# Editing an antibody Fv against a NIL domain-containing protein

The target is a NIL domain-containing protein from Chloroflexota.

Target sequence: MEQTIQRRVKLIYPPSLIDEPLLYRLIQRFGLMVNIRRAHVEATEAWLVVDLEGPSERVEEGLAWMQKQGVLVEMVEQ

Starting Fv, numbered sequentially along each chain: VH: QVQLVQSGAEVKKPGASVKVSCKASGYNFGNDAIHWVRQAPGQGLEWMGRIFPLTSVTKYAPRLQDRVTMTRDTSTSTVYMELSSLRSEDTAVYYCARDNYRRHEMYWGQGTTVTVSS VL: DVVMTQSPLSLPVTLGQPASISCKSSQSLDDDYGNTYLHWFQQRPGQSPRRLIYKVSNRDSGVPDRFSGSGSGTDFTLKISRVEAEDVGVYYCMQDGFDPATFGQGTRLEIK

A model of the two together, with the target as the first chain:
Amino acid sequence: MEQTIQRRVKLIYPPSLIDEPLLYRLIQRFGLMVNIRRAHVEATEAWLVVDLEGPSERVEEGLAWMQKQGVLVEMVEQ
Amino acid sequence: QVQLVQSGAEVKKPGASVKVSCKASGYNFGNDAIHWVRQAPGQGLEWMGRIFPLTSVTKYAPRLQDRVTMTRDTSTSTVYMELSSLRSEDTAVYYCARDNYRRHEMYWGQGTTVTVSS
Amino acid sequence: DVVMTQSPLSLPVTLGQPASISCKSSQSLDDDYGNTYLHWFQQRPGQSPRRLIYKVSNRDSGVPDRFSGSGSGTDFTLKISRVEAEDVGVYYCMQDGFDPATFGQGTRLEIK
């Protein structure tokens, strides 16, 4: 039985992915609710702090998918 | 320097279990997946599964799903692969591998020979 | 499971000459976002495997430029422009776009 959870994470983009719509793809592929808490986006440096909300399996698979893209994922305590 | 160091060779009887460890060093343990791949004598490579140590999320090959368990211990930067109900066809070299998706580098452990014999 | 079929299974090559290895998948490996999760590995005698190529045509860090990959859909090729003695070993294609990840049966490259 799957529970809805919320995780706060920092997503640190590699430079090659700064111009890619990764949040859009994450939402579309995994059906997650995403709330941006902080953002830093420049030509060669980007990171976001987001809250991801959805079924626990979907949140976990979405984070694994972000890592497979080359994004560094850090858990942030709320 | 990134290293994956595996536990030593094991000899087991059919029906037993084996637990192989893979200790990671030289990088942030949670950043990437750790894969397990085995190779029976004279045979090719078989993917067994992967674990993402950050979240403990796993995926297993369906042929092994009822017998394999992958876990991690973040305090020692170690992943484990446990295979139960061993059969002679499980005799193989077992590898762990880290895929650095960001830098496009892949690192392999030295392999662990598991021999299953009567 | 996606079946990966390599040819040839044994490939004797003269030093300095090109080599080519084919890999065919049982279904298209292209995804909706333009990614094709087809990779190539080398295993030298007595060693752990090493990835050479990721996502069809991209060389892993430290891989010599004589190795190249190409293909799309279900048909993929690894090429070595000039075979060197250190290239002896077994080469595997592998996909991890579909679960479970699957390897081809391997191509043994030898110097004749």

Every structure and binding outcome here comes from prediction rather than measurement.

## 1. Heavy N31Q and Y101D

In the starting design, our first reference, heavy Asn31 in CDR-H1 rests against target Leu72, and heavy Tyr101 in CDR-H3 lies against target Gln67 and Lys68. In terms of predicted binding, N31Q with Y101D is a large step backward.

The variant has no reliable pose. Trading an aromatic ring for a short carboxylate may remove important packing, but either edit could be responsible.

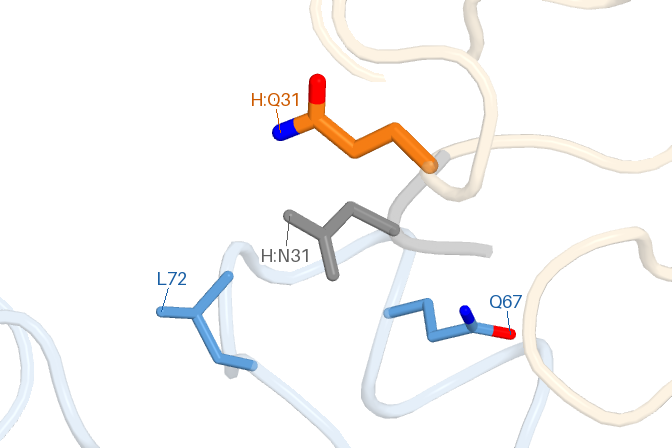
Heavy N31Q near target Gln67 and Leu72, with the old side chain gray, the new one orange and target residues blue. Here and below, any dashes link polar atoms that lie close in one sampled model; the text counts only contacts that most of the models share.

## 2. Heavy L54W

Heavy Leu54 in CDR-H2 touches Val73 and Met75 on a target strand. Introducing L54W sharply decreases predicted affinity.

The binder can no longer be placed with confidence. Tryptophan is also hydrophobic, so the likely trouble is fitting its broad, rigid rings where leucine sits.

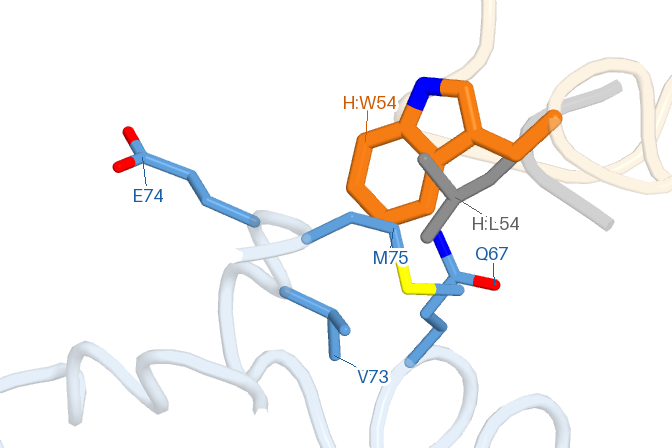
Heavy L54W, overlaid on the reference pose, beside target Gln67, Val73 and Met75.

## 3. Heavy L54F and R102N

Heavy Leu54 contacts target Val73 and Met75. Heavy Arg102 in CDR-H3 lies against target Pro14, Gly70 and Leu72 and hydrogen-bonds to the target backbone at Ile12, Tyr13 and Gly70. For L54F with R102N, the predicted call is greatly reduced binding.

No dependable pose emerges. Phenylalanine may crowd the strand, or asparagine may be too short to cover the surface that arginine spans.

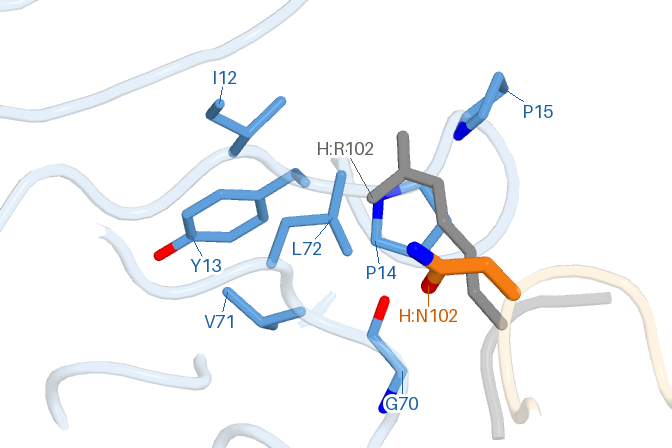
Heavy R102N, overlaid on the reference pose, near target Ile12, Tyr13, Pro14, Gly70 and Leu72.

## 4. Heavy N31Y and Y101T

These edits again replace heavy Asn31, beside target Leu72, and heavy Tyr101, beside target Gln67 and Lys68. With N31Y and Y101T, the binder's modelled hold loosens severely.

The pose is too uncertain to read. As in variant 1, losing the ring at heavy 101 is a plausible cause, entangled with an edit at heavy 31.

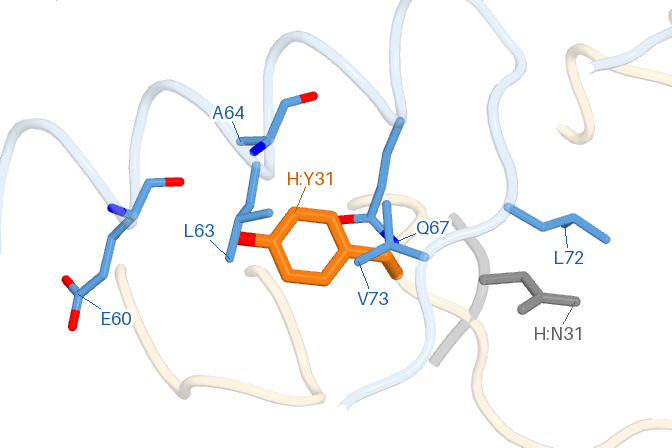
Heavy N31Y, overlaid on the reference pose, near target Gln67, Leu72 and Val73.

## 5. Heavy G30L

Heavy Gly30 in CDR-H1 makes a backbone hydrogen bond to target Gln67. G30L, compared with the reference, is predicted to enhance affinity.

Leucine keeps that bond and adds no contact of its own. Heavy Leu54 now also touches target Gln67, while heavy Arg102 loses its bonds to the backbone of target Ile12 and Gly70. These contacts do not clearly explain the gain; replacing flexible glycine may steady the loop. This variant becomes the reference.

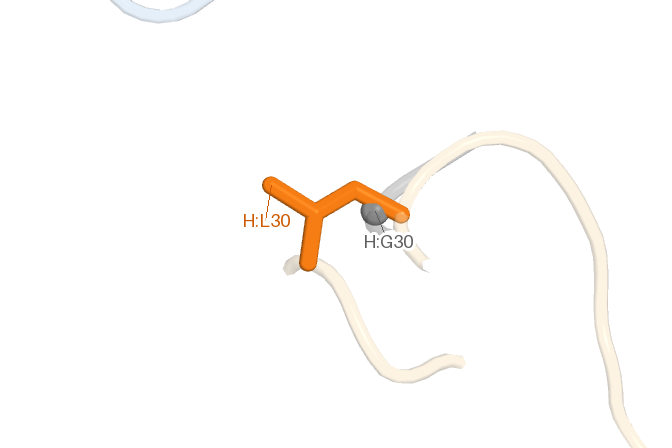
Heavy G30L, with no target residue near enough to draw.

## 6. Heavy F52L and Y101D

Heavy Phe52 in CDR-H2 covers target Ala64 and Gln67, and heavy Tyr101 meets Gln67 and Lys68 on the same target helix. For predicted binding, F52L with Y101D is a major setback from the reference.

No trustworthy pose is found. Removing both rings probably strips much of the packing from this helix, though their shares cannot be separated.

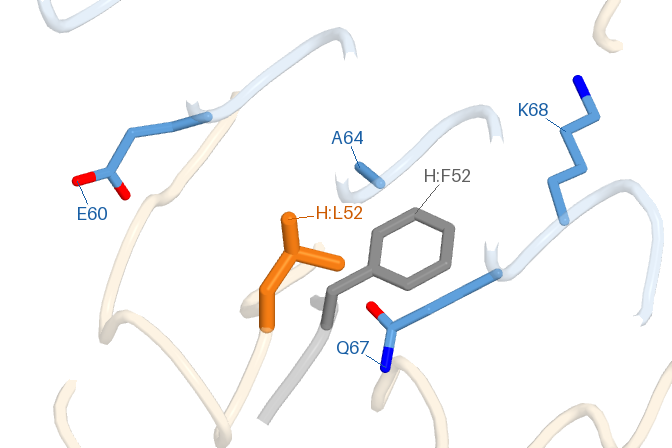
Heavy F52L beside target Glu60, Ala64, Gln67 and Lys68.

## 7. Heavy R102Y and light D30V

Heavy Arg102 lies across target Pro14, Gly70 and Leu72, while light Asp30 in CDR-L1 has no consistent target contact. Introducing R102Y and D30V greatly increases predicted affinity.

Heavy Tyr102 covers the same three residues, and light Val30 also lacks a steady partner. Heavy Thr55 now meets target Glu60, and heavy Arg50 comes near the like-charged target Lys68. A ring plausibly suits the largely nonpolar patch better than arginine does, although D30V may contribute indirectly. Both edits enter the reference.

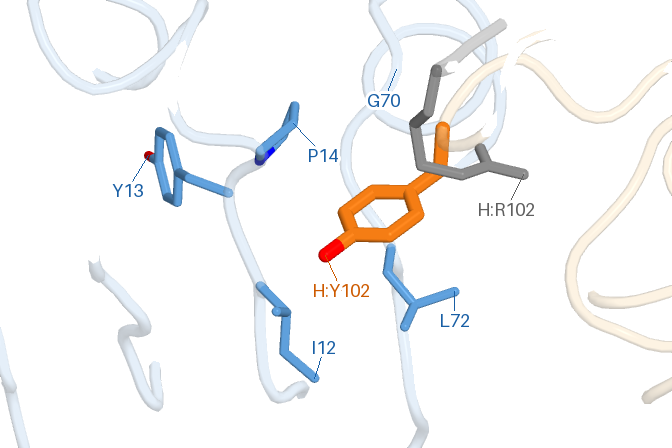
Heavy R102Y with target Ile12, Tyr13, Pro14, Gly70 and Leu72.

## 8. Heavy Y101F and light Y33D

Heavy Tyr101 contacts target Gln67 and Lys68, and light Tyr33 in CDR-L1 leans on target Arg25 and Trp65. The prediction for Y101F with Y33D is reduced binding.

Heavy Phe101 keeps both contacts, but light Asp33 only grazes target Arg25, Arg29 and Gln69. Gains elsewhere, including a salt bridge from light Asp31 to target Arg29, apparently do not compensate. The cost could lie in the lost light-chain ring, the lost heavy-chain hydroxyl, or both.

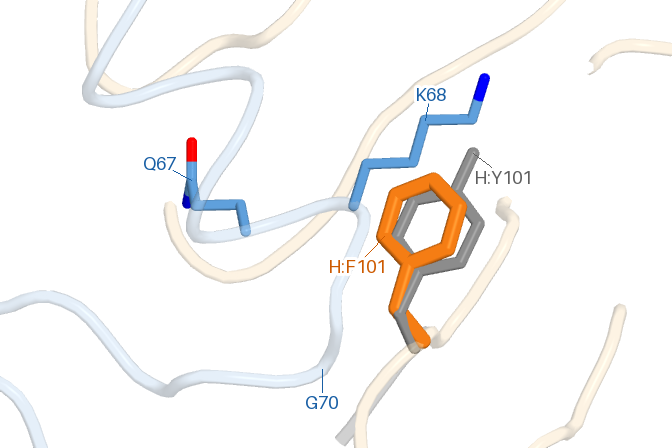
Heavy Y101F beside target Gln67, Lys68 and Gly70.

## 9. Light F98D and P100S

Neither light Phe98 nor light Pro100, both in CDR-L3, touches the target consistently. With F98D and P100S, the binder's predicted hold tightens.

Light Asp98 forms salt bridges with target Arg29 and Lys68, and heavy Arg50 now packs against that lysine. Light Ser100 makes no steady contact. Pairing an acid with two basic residues is the likeliest explanation, though removing proline could also help the loop adjust. Both edits are carried forward in the reference.

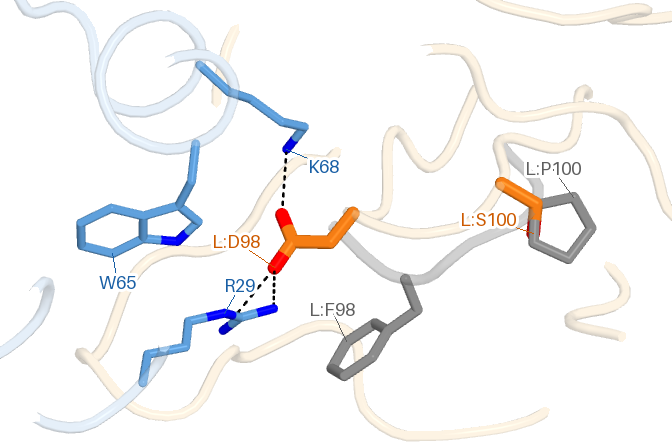
Light F98D and P100S near target Arg29, Trp65 and Lys68, with the old binder overlaid on the new pose.

## 10. Heavy F52I and T55K

In CDR-H2, heavy Phe52 now spans target Ala64, Gln67 and Lys68, while heavy Thr55 touches target Glu60 and Leu63. F52I with T55K is predicted to reduce affinity far below that of the reference.

Heavy Ile52 reaches only target Ala64. Heavy Lys55 still touches target Glu60 but sits near the positive target Arg7, and light Asp98 loses its bridge to target Lys68. Thinner helix coverage and charge repulsion may both matter.

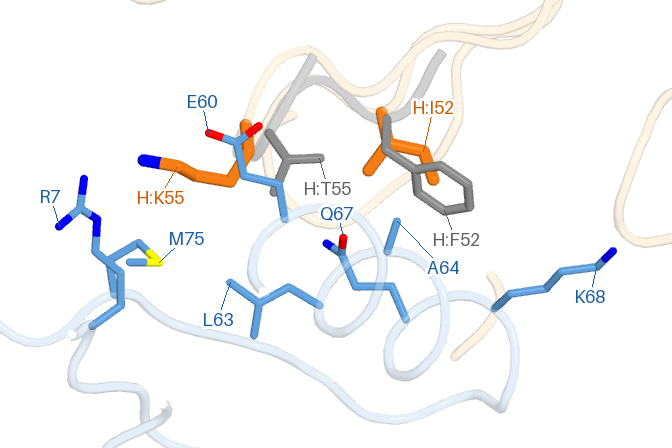
Heavy T55K and F52I with target Arg7, Glu60, Leu63, Ala64, Gln67 and Lys68.

## 11. Heavy F52Y and light Y33D

Heavy Phe52 sits on target Ala64, Gln67 and Lys68, and light Tyr33 on target Arg25 and Trp65. In terms of computed binding, F52Y with Y33D is a step backward.

Light Asp33 gains a salt bridge to target Arg29 and hydrogen bonds to target Trp65 and Gln69. However, heavy Tyr52 and Arg50 no longer pack against target Lys68, and heavy Tyr102 loses target Gly70. The added hydroxyl may disturb heavy-chain packing by more than the new polar bonds repay, but neither edit is isolated.

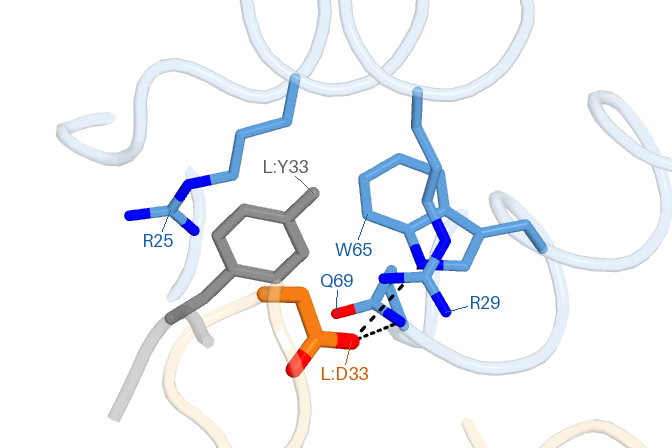
Light Y33D among target Arg25, Arg29, Trp65 and Gln69.

## 12. Heavy Y101W

Heavy Tyr101 rests on target Gln67 and Lys68. Introducing Y101W decreases predicted affinity.

Tryptophan keeps both partners, but the surroundings of target Lys68 shift: light Tyr37 and Gly97 gain contact with it, while heavy Arg50 and Phe52 lose their packing. The larger ring probably disturbs a close fit, so being aromatic seems not to be enough here.

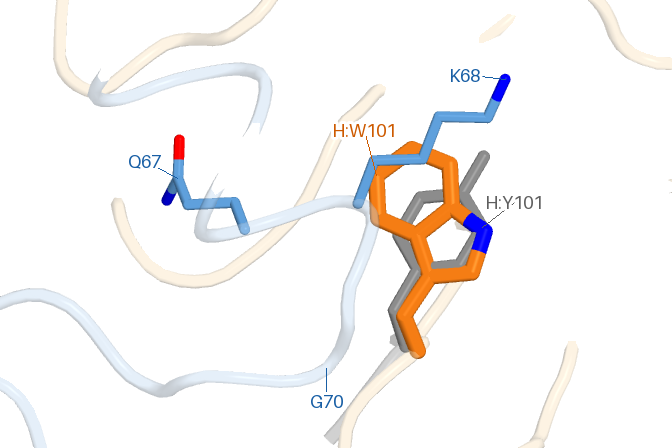
Heavy Y101W beside target Gln67, Lys68 and Gly70.

## 13. Heavy R50E and light Y37A

Heavy Arg50 in CDR-H2 touches target Lys68 despite their like charges, and light Tyr37 in CDR-L1 hydrogen-bonds to target Gln69. For R50E with Y37A, the predicted call is essentially unchanged binding.

Heavy Glu50 and light Asp96 form salt bridges to target Lys68, which loses its bridge to light Asp98 and its backbone hydrogen bond with light Asp96. Light Ala37 has no steady contact. The lysine largely exchanges partners, and any benefit from relieving repulsion may be offset by the lost bonds. The reference stays.

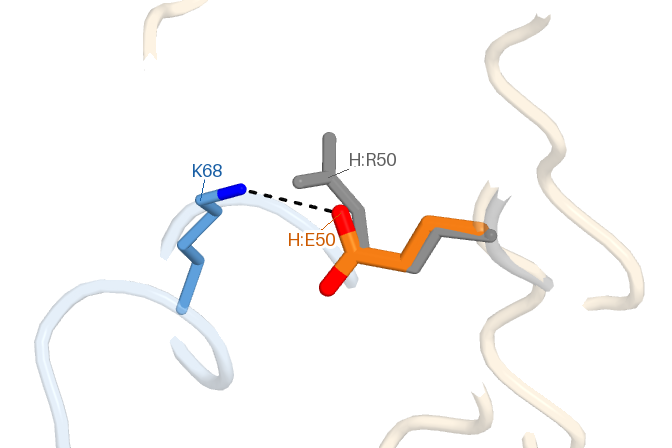
Heavy R50E next to target Lys68.

## 14. Light Y33D and Y37E

Light Tyr33 lies against target Arg25 and Trp65, and light Tyr37 bonds to target Gln69. With Y33D and Y37E, the modelled hold is about the same.

Light Asp33 touches target Arg25 and forms salt bridges with it and target Arg29, while light Glu37 merely brushes target Lys68. Charge pairing may roughly replace what the tyrosines supply. Aspartate at light 33 makes different contacts in each variant that carries it, suggesting that its value depends on the accompanying edit. Neither edit is kept.

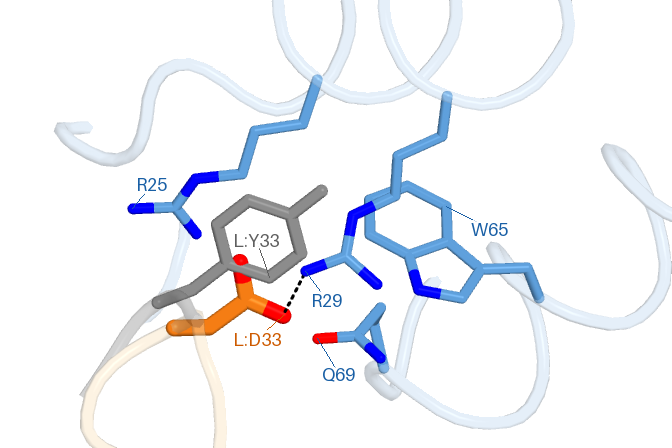
Light Y33D with target Arg25, Arg29, Trp65 and Gln69.

## 15. Heavy N31D

Heavy Asn31 touches target Leu72. N31D, compared with the reference, is predicted to roughly preserve affinity.

Aspartate has nearly the same shape and keeps that contact, while its charge finds no partner. Size may therefore matter more than charge here. The reference keeps asparagine.

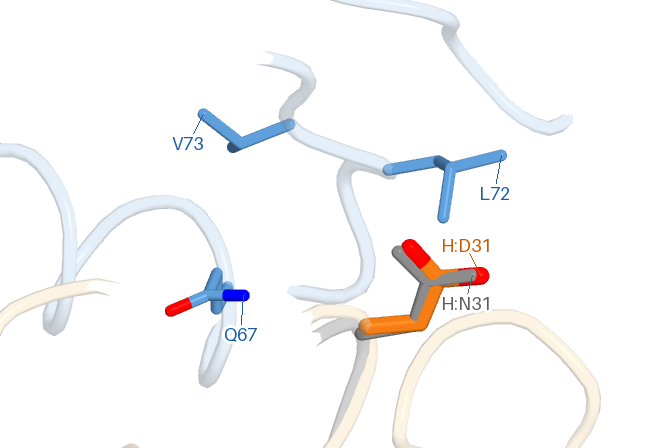
Heavy N31D near target Gln67, Leu72 and Val73.

## 16. Light Y33R and D98Y

Light Tyr33 contacts target Arg25 and Trp65, and light Asp98 bridges target Arg29 and Lys68. In predicted binding, Y33R with D98Y is a step down from the reference.

Light Arg33 pairs with target Glu20 and touches target Pro21 and Arg25, leaving the tryptophan. Light Tyr98 scarcely reaches target Lys68, and heavy Arg50 loses its packing there. Giving up both of aspartate's salt bridges is a likely cost, consistent with variant 9, though Y33R may share the blame.

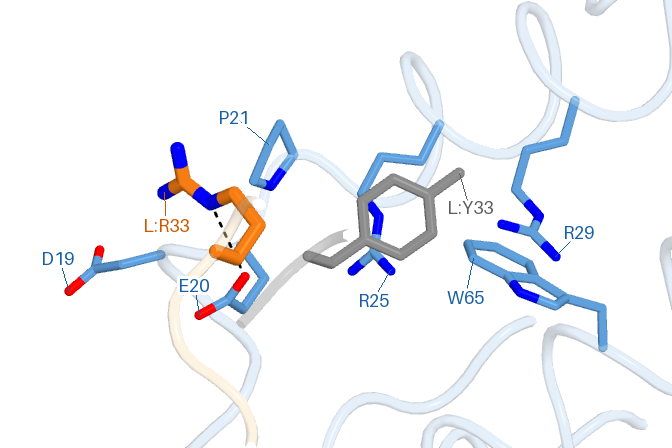
Light Y33R near target Glu20, Pro21, Arg25, Arg29 and Trp65.

## The best design and what this target wants

Variant 9 is the best overall and is predicted to bind far better than the start. It carries heavy G30L and R102Y with light D30V, F98D and P100S, and its interface is modelled with confidence.

Final sequence: VH: QVQLVQSGAEVKKPGASVKVSCKASGYNFLNDAIHWVRQAPGQGLEWMGRIFPLTSVTKYAPRLQDRVTMTRDTSTSTVYMELSSLRSEDTAVYYCARDNYYRHEMYWGQGTTVTVSS VL: DVVMTQSPLSLPVTLGQPASISCKSSQSLVDDYGNTYLHWFQQRPGQSPRRLIYKVSNRDSGVPDRFSGSGSGTDFTLKISRVEAEDVGVYYCMQDGDDSATFGQGTRLEIK

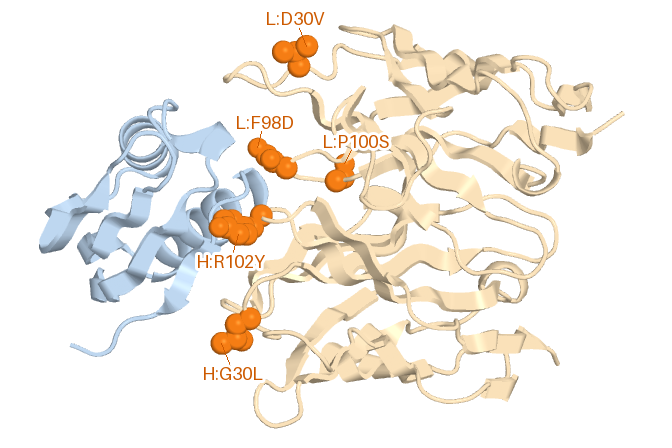
The final complex, with the target pale blue, the binder pale orange and side chains that differ from the start as orange spheres.

The predictions favor closely fitted rings on the target helix bearing Ala64, Gln67 and Lys68: phenylalanine at heavy 52 and tyrosine at heavy 101. Alongside these, they favor leucine at heavy 54 against target Val73 and Met75, and probably tyrosine at heavy 102 over target Pro14, Gly70 and Leu72. Leucine is preferred to glycine at heavy 30, perhaps for loop shape.

The light chain faces a basic surface, where the predictions favor an acid at light 98 reaching target Arg29 and Lys68. Tyrosines serve well at light 33 and 37, and variants that add further acids at best break even.

The predictions argue against tryptophan at heavy 54 or 101. Less certainly, since these edits come in pairs, they disfavor removing the rings at heavy 52 and 101, a short side chain at heavy 102, and a positive charge at heavy 55 near target Arg7. New salt bridges appear most useful where they leave existing packing intact.